The starting design is a 91-residue minibinder with three helices, set against a mostly helical face of a DUF2019 domain-containing protein from Eubacteriales.

Target sequence: MDGIQQIIQDFIEASIKQEEATLAGKHKVMNKRYSEIKDLTAKLRELGDNSLEVLIPLLSHENSYVRYNASFAIIPINPEKAKEVIKEISQQKSSIGFTAMMVLRELENGNLKLMHKFDIFG

Starting binder: MSEEENLENSEELQKLHEEIEEAKRELQEVLREIKEQGKATEEQKRRLRRTKRKIRRVKRKLRDYGLAGALEAFEYFVDGRYEFVINKILS

Modelled complex:
């Protein structure tokens, strides 16, 4: 398994475990999985800006946490597609929907600090 | 502790949402007043300090609820847009 494929698999697994922690109410574990996802995104970015494109197929994943995390990660390279998916998820009455709504507001307001600061995802 | 573990309860998320919006509105109102005046009164500085404490409390709740993604969005809204101005006023 090459390094990019391992990162994609780890990204999916961390997203699913983030969902599991959320449903179990394990708040520290939720935050830990979020940090792991940021670290994996940063590893992809180190390979070059176009490396984040490998996450685009995950925008259609069945798990909404996988979709959310992938959409957030690709904001710097495709903000319009990212906003589309984040908007869909923001309609869920859940903690991930709440997170998506918070992010969507900043994206719709054109918050360049959010986009620039998150360029170092991880 | 068990109450925090049931964050998927829509009432807790709604209360948190309202608290966030109140803090944002309070910050924007006092900063708008100061901008129109050209400088801050001592009363406005006290209001700004109270709003900063409320913002810090919101940040803590977001982290404690496991909402690190929402916390980062809130921090970039507050810190990225207003931190320089707030520090200049309270310096």
């Amino acid at each position: 398994m090459d390094g990019i494929q391992q990162i994609i698999q780890d990204f999916i697994e961390a997203s699913i475990k983030q969902e599991e922690a959320t449903l179990a109410g394990k708040h520290k574990v939720m935050n830990k999985r979020y940090s792991e996802i940021k670290d994996l995104t940063a590893k992809l970015r180190e390979l070059g800006d176009n490396s984040l494109e490998v996450l685009i197929p995950l925008l259609s994943h069945e798990n909404s946490y996988v979709r959310y995390n992938a959409s957030f990660a690709i904001i710097p390279i495709n903000p319009e597609k990212a906003k589309e998916v984040i908007k869909e998820i923001s309609q869920q009455k859940s903690s991930i929907g709440f997170t998506a709504m918070m992010v969507l507001r900043e994206l719709e307001n054109g918050n360049l600090k959010l986009m620039h600061k998150f360029d170092i995802f991880g | 502790m068990s109450e925090e573990e049931n964050l998927e309860n829509s009432e807790e998320l709604q209360k948190l949402h309202e608290e966030i919006e109140e803090a944002k509105r309070e910050l924007q109102e006092v900063l708008r007043e100061i901008k129109e005046q050209g400088k801050a009164t001592e009363e406005q500085k006290r209001r700004l300090r109270r709003t900063k404490r409320k913002i810090r409390r919101v940040k803590r709740k977001l982290r404690d609820y496991g909402l690190a993604g929402a916390l980062e969005a809130f921090e970039y809204f507050v810190d990225g847009r207003y931190e320089f101005v707030i520090n200049k006023i309270l310096s």

The binder's first and third helices meet over the target's F98, M101 and M102, and the third also reaches the target's Y34, K38 and F118. The end of the second helix hydrogen bonds through its backbone to the target's H27 and N31. Every structure and binding effect here is computed rather than measured, and may be mistaken. Residues belong to the binder unless described as the target's, and the starting design begins as the current lead.

Is it true that L7->H, at a loop leucine that only grazes the target's H27 and S95, changes binding very little? True: predicted binding is about the same, and the change is not kept. The histidine finds no steady partner, and the leucine probably had little to lose.

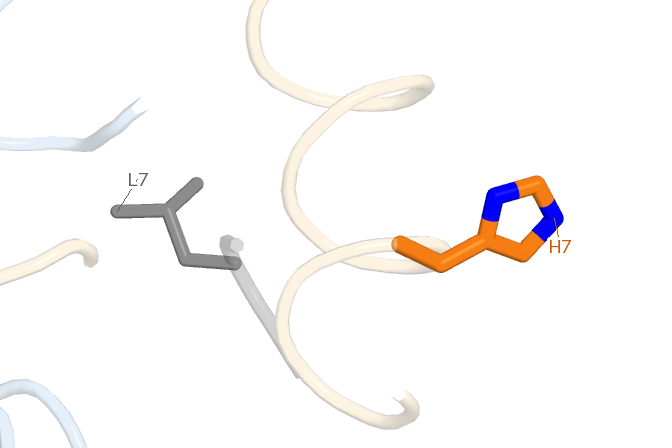
L7->H, with the old side chain gray and the new one orange; target residues, blue in close-ups, are too distant to appear here. The close-ups each come from a single predicted structure, whose polar contacts are dashed; only those that persist from model to model count as bonds in the text.

Does a design with L13->F, K35->E and Y76->R gain or lose affinity? In the first helix, L13 rests on the target's F98 and K35 has no steady contact, while Y76 in the third lies against the target's L114 and F118. It is predicted to lose a great deal. The binder shifts, with F13 still on the target's F98, E35 brushing the target's F118, and R76 unpartnered. A charge may suit that greasy patch poorly, though any of the changes could contribute.

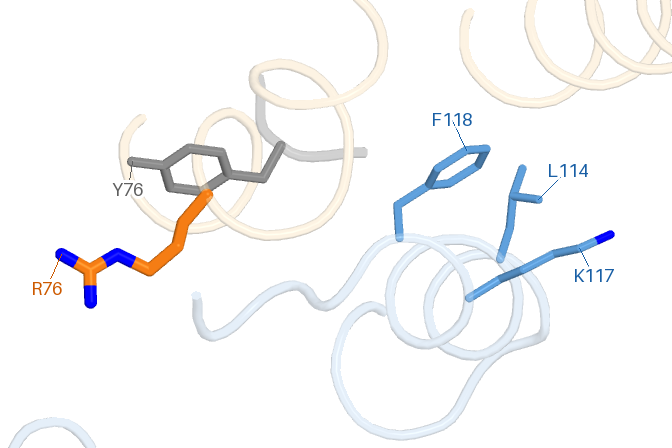
Y76->R beside the target's L114, K117 and F118.

If the current lead acquires L13->Y, A68->T and A73->I, which way does binding move? L13 touches the target's F98; in the third helix, A68 sits against the target's N31 and Y34, and A73 against the target's M102 and V103. Sharply downward, the prediction says. No reliable bound arrangement emerges, perhaps because branched side chains cannot fit where the alanines did.

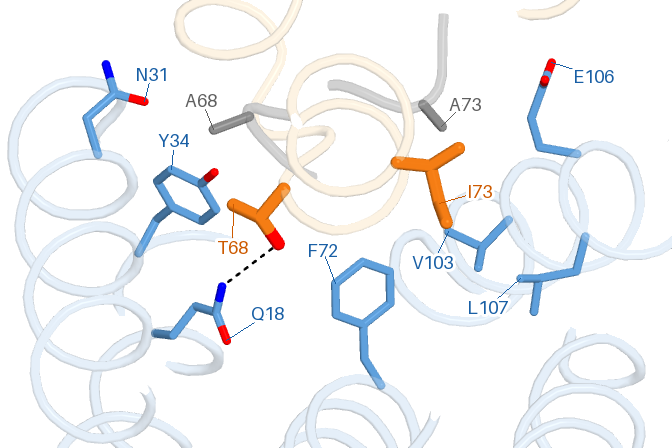
A73->I and A68->T among target residues including N31, Y34 and V103.

True or false: E5->V, at a loop glutamate lying against the target's G25, makes little difference? True, as modelled, so the current lead stays. The valine hydrogen bonds through its backbone to the target's H27, apparently an even trade at the edge of the interface.

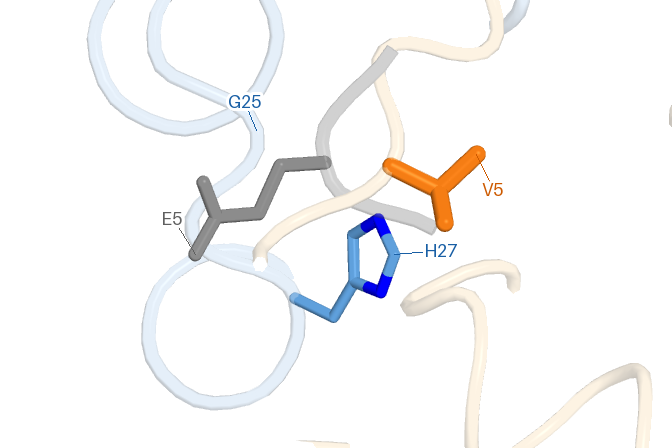
E5->V near the target's G25 and H27.

Is affinity likely to rise or fall with E5->L, E72->G and R81->P? E5 touches the target's G25, and R81 skims the target's N109 and N111. E72 hydrogen bonds to the target's Y34, forms a salt bridge with its K38 and leans on its F118. Predicted affinity falls steeply, and the binder has no dependable placement. Glycine removes those side-chain interactions, and both glycine and proline tend to destabilize helices, so the third helix itself may suffer.

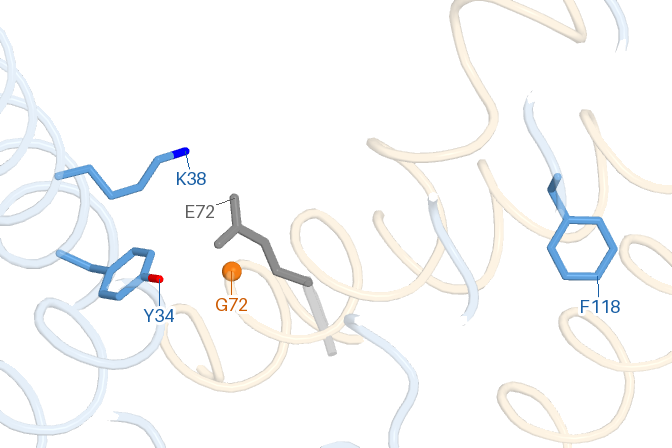
E72->G with the target's Y34, K38 and F118.

Where would binding go with L13->F, L16->M and Y76->H? Both first-helix leucines press on the target's F98, and Y76 meets the target's L114 and F118. Downward, in the prediction. F13 now spans the target's S94, S95 and F98, but M16 hardly reaches that last residue and H76 only brushes the target's L112. Looser packing at two positions may outweigh the extra contact at one.

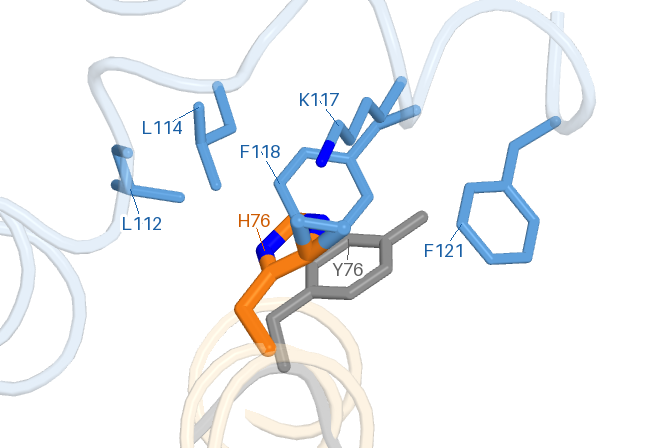
Y76->H among target residues including L112, L114 and F118.

Is it true that E8->N, H17->M and Y76->A leave binding much as it is? E8, in the opening loop, touches the target's S94 and hydrogen bonds to its S95. H17, in the first helix, rests on the target's M101, and Y76 on the target's L114 and F118. False: predicted binding improves, and this design becomes the current lead, carrying all three changes forward. N8 lets go, A76 meets the target's M115, and M17 spreads across the target's F98, M101 and M102. Flexible, nonpolar methionine plausibly suits that patch, although its contribution cannot be separated from the others.

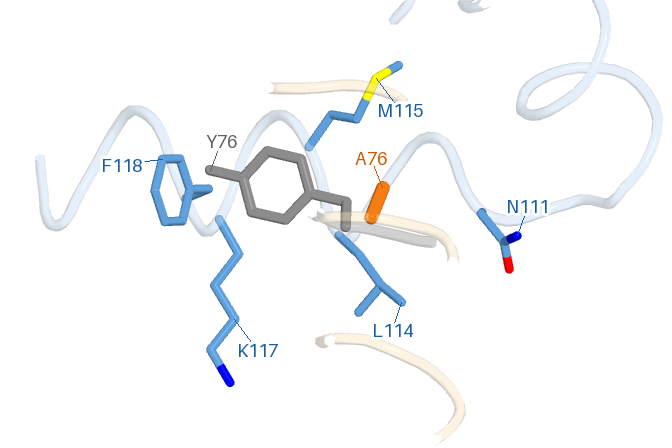
Y76->A with target residues including L114, M115 and F118.

Does the new lead gain or lose affinity from I20->L, A70->D and E72->Q? I20 touches the target's M102, and A70 nestles against the target's F98, T99 and M102. E72 bonds with the target's Y34 and K38 and touches its M115. A large loss is predicted, with no trustworthy bound structure. Aspartate would push a charge from the third helix into largely nonpolar surroundings, and glutamine cannot form a salt bridge, so either could be costly.

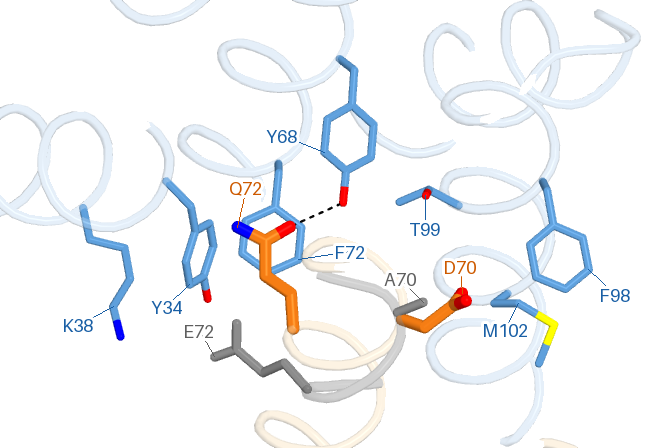
E72->Q and A70->D with target residues including Y34, K38, F98 and M102.

Suppose the current lead takes on M17->L, A68->V and G80->A: which way does binding go? M17 covers the target's F98, M101 and M102, A68 adjoins the target's N31 and Y34, and G80 grazes the target's L114. Far downward, as computed. L17 misses the target's M102, V68 trades the target's N31 for its I120, and A80 makes only glancing contacts. L16 and L62 also leave the target's F98, suggesting that the altered shapes disturb how the whole binder sits.

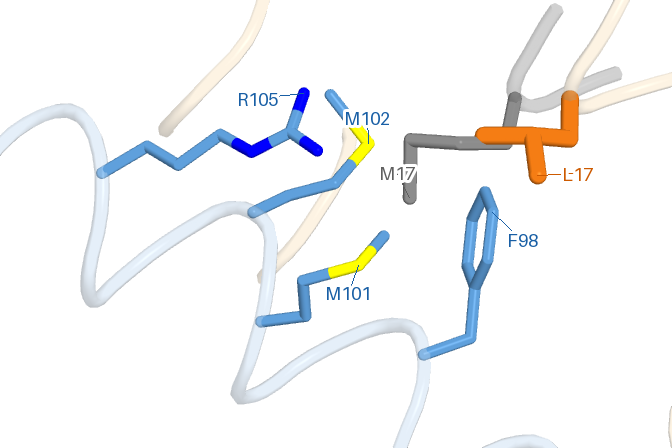
M17->L beside the target's F98, M101, M102 and R105.

True or false: G66->P matters little, given that this loop glycine only skims the target's H27, M30 and N31? False: predicted binding deteriorates badly, and no convincing pose remains. Glycine can adopt backbone angles that proline cannot, and the turn into the third helix probably needs that freedom.

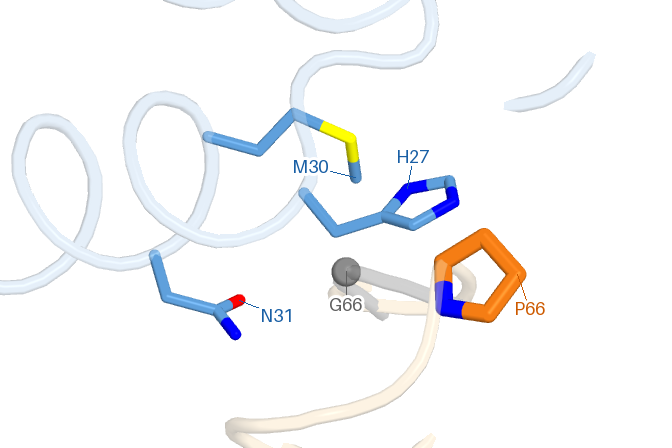
G66->P next to the target's H27, M30 and N31.

Should we expect more or less affinity from E4->Q, A70->F and F74->L? E4 has no lasting contact, A70 fits against the target's F98, T99 and M102, and F74, a helical turn along, also touches the target's M102. Much less is predicted, and the binder's position becomes uncertain. A phenyl ring may be too large for the alanine's space, though shrinking F74 could also hurt.

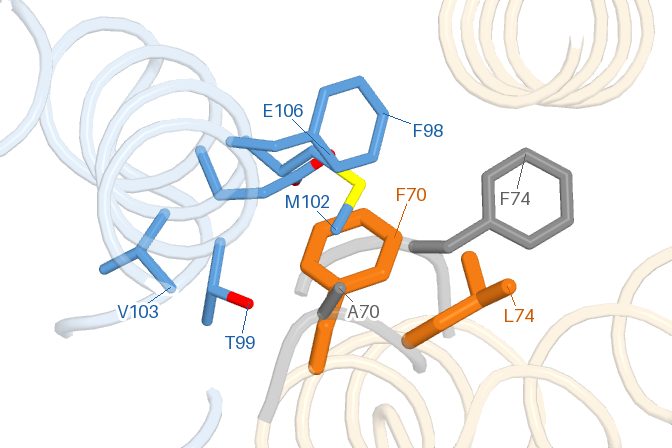
A70->F and F74->L with target residues including F98, T99 and M102.

Which direction would binding take with E83->G, at a third-helix glutamate that has no steady hold on the target? Upward, by prediction, and this design becomes the current lead. The glycine has no steady partner either, so the contacts do not explain the gain.

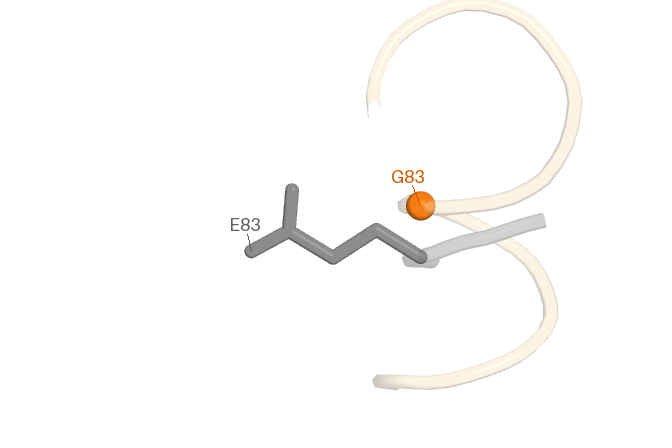
E83->G, with no target residue near enough to draw.

Is binding nearly indifferent to E75->A, F77->W and D79->R? Along the third helix, E75 lies against the target's I120, F77 against its E106, and D79 just reaches its F118. No: modelled binding is far worse. A75 loses its contact, W77 stays on the target's E106, and R79 approaches the target's K117, another positive charge. M17 also stops packing against the target's M101, and A68 against the target's N31. Repulsion and lost packing may both contribute.

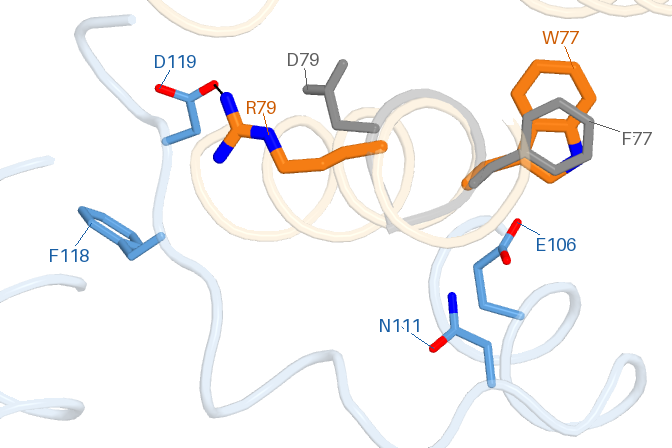
F77->W and D79->R near the target's E106, N111, F118 and D119.

Will T51->A, D79->E and S91->N add affinity or cost it? T51 in the second helix and S91 at the chain's end have no steady contacts, while D79 brushes the target's F118. They are predicted to cost affinity. The longer E79 settles against the target's F118, but L13 slips off the target's S94. These small differences offer no clear explanation.

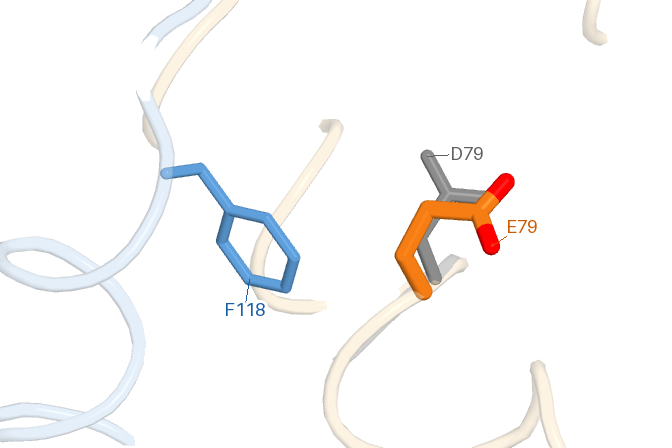
D79->E beside the target's F118.

If E12->D shortens a first-helix side chain with no lasting target contact, where does binding move? Probably nowhere: the prediction stays flat and the current lead stands. Aspartate keeps the charge and likewise finds no partner, so the target presumably sees little difference.

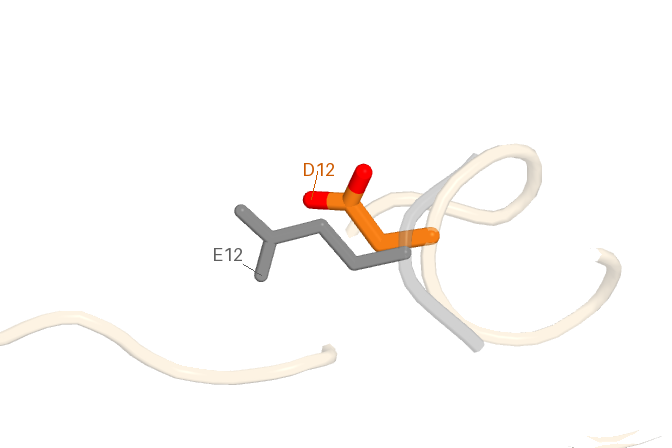
E12->D, with no target residue within drawing range.

Is it true that T51->A alone, at a threonine with no steady target contact, has little effect? False: predicted binding worsens. The alanine has no partner either, yet L13 loses the target's S94 and I20 loses the target's F98. An indirect effect on the helix bundle is possible, and this change may also account for the earlier loss when it came with D79->E and S91->N.

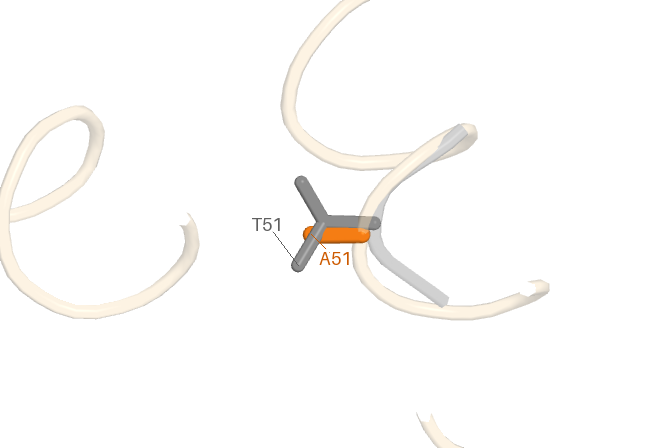
T51->A, with no target residue close enough to show.

Does affinity grow or shrink with G66->E, A68->F and E75->M? G66 skims the target's H27, M30 and N31, A68 fits against the target's N31, Y34 and F121, and E75 touches the target's I120. It is predicted to shrink greatly. All the new side chains find partners: E66 hydrogen bonds to the target's H27, F68 adds the target's I120, and M75 meets the target's F118. However, R63 and D64 lose their backbone hydrogen bonds to the target's N31 and H27. The added bulk may prop the binder's backbone away from the surface.

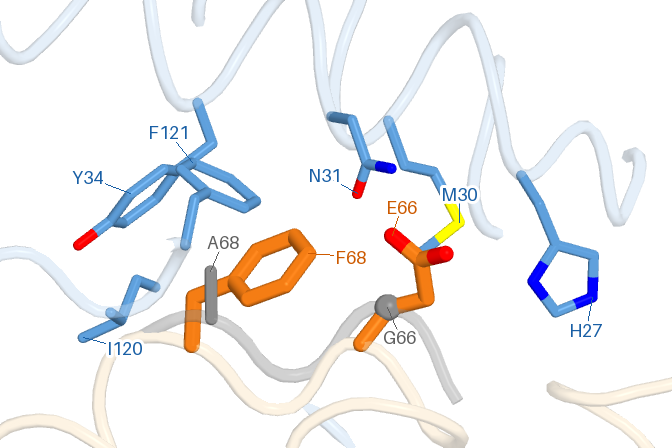
A68->F and G66->E among target residues including H27, N31, Y34 and I120.

What would happen to binding if R50->E reversed the charge of a second-helix residue with no steady target contact? It is expected to hold about level, so the change is not kept. The glutamate has no partner either, and although I20 loses touch with the target's F98, that seems tolerable here.

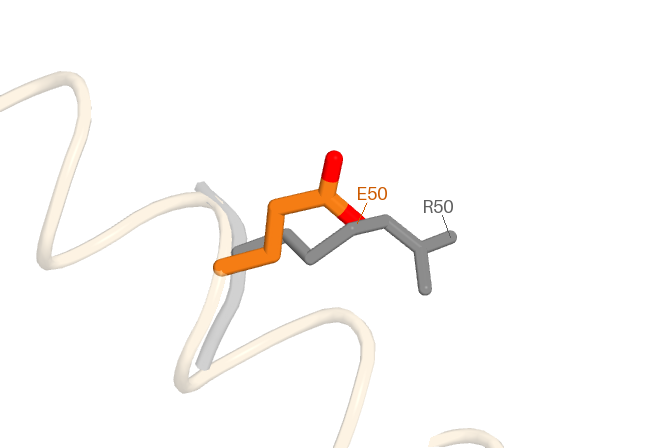
R50->E, with no target residue near enough to appear.

The best design overall therefore carries E8->N, H17->M, Y76->A and E83->G. Its predicted binding is far better than that of the start, and its interface is modelled with confidence.

Final binder: MSEEENLNNSEELQKLMEEIEEAKRELQEVLREIKEQGKATEEQKRRLRRTKRKIRRVKRKLRDYGLAGALEAFEAFVDGRYGFVINKILS

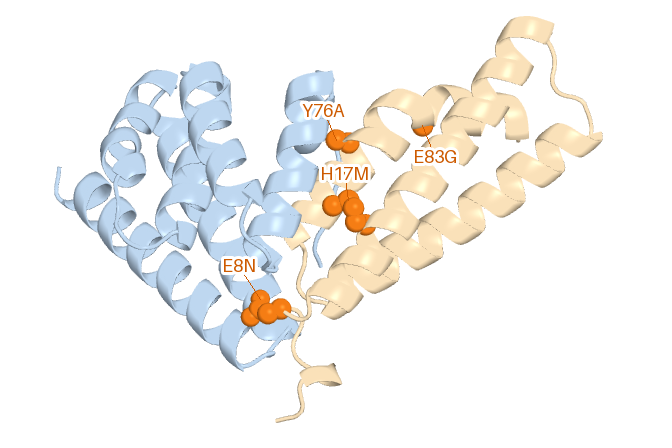
The final complex, with the target pale blue, the binder pale orange and side chains that differ from the start as orange spheres.

The predictions favor a binder that covers the target's F98, M101 and M102 with nonpolar side chains. L13, L16, M17 and I20 supply these from the first helix, joined by L62, L67, A70, A73 and F74. Polar interactions surround that core: E21 pairs with the target's R105, K24 with the target's E106, and E72 with the target's K38 and Y34, while the backbones of R63 and D64 hold the target's N31 and H27. Farther along the third helix, E75 rests on the target's I120, F77 on its E106, and A76 and R81 on its N111.

Where the two proteins come close, the predictions favor small residues: glycine at binder position 66 and alanine at 68, 70 and 73, with alanine also sufficient at 76. The evidence for those alanines, and for an acidic residue at 72, comes from combined changes. Single changes support keeping T51 and placing glycine at 83, though neither steadily touches the target. The things to avoid appear to be proline in the turn before the third helix, charge in the nonpolar core, a positive side chain near the target's K117, and bulk that gains contacts at the expense of the backbone hydrogen bonds.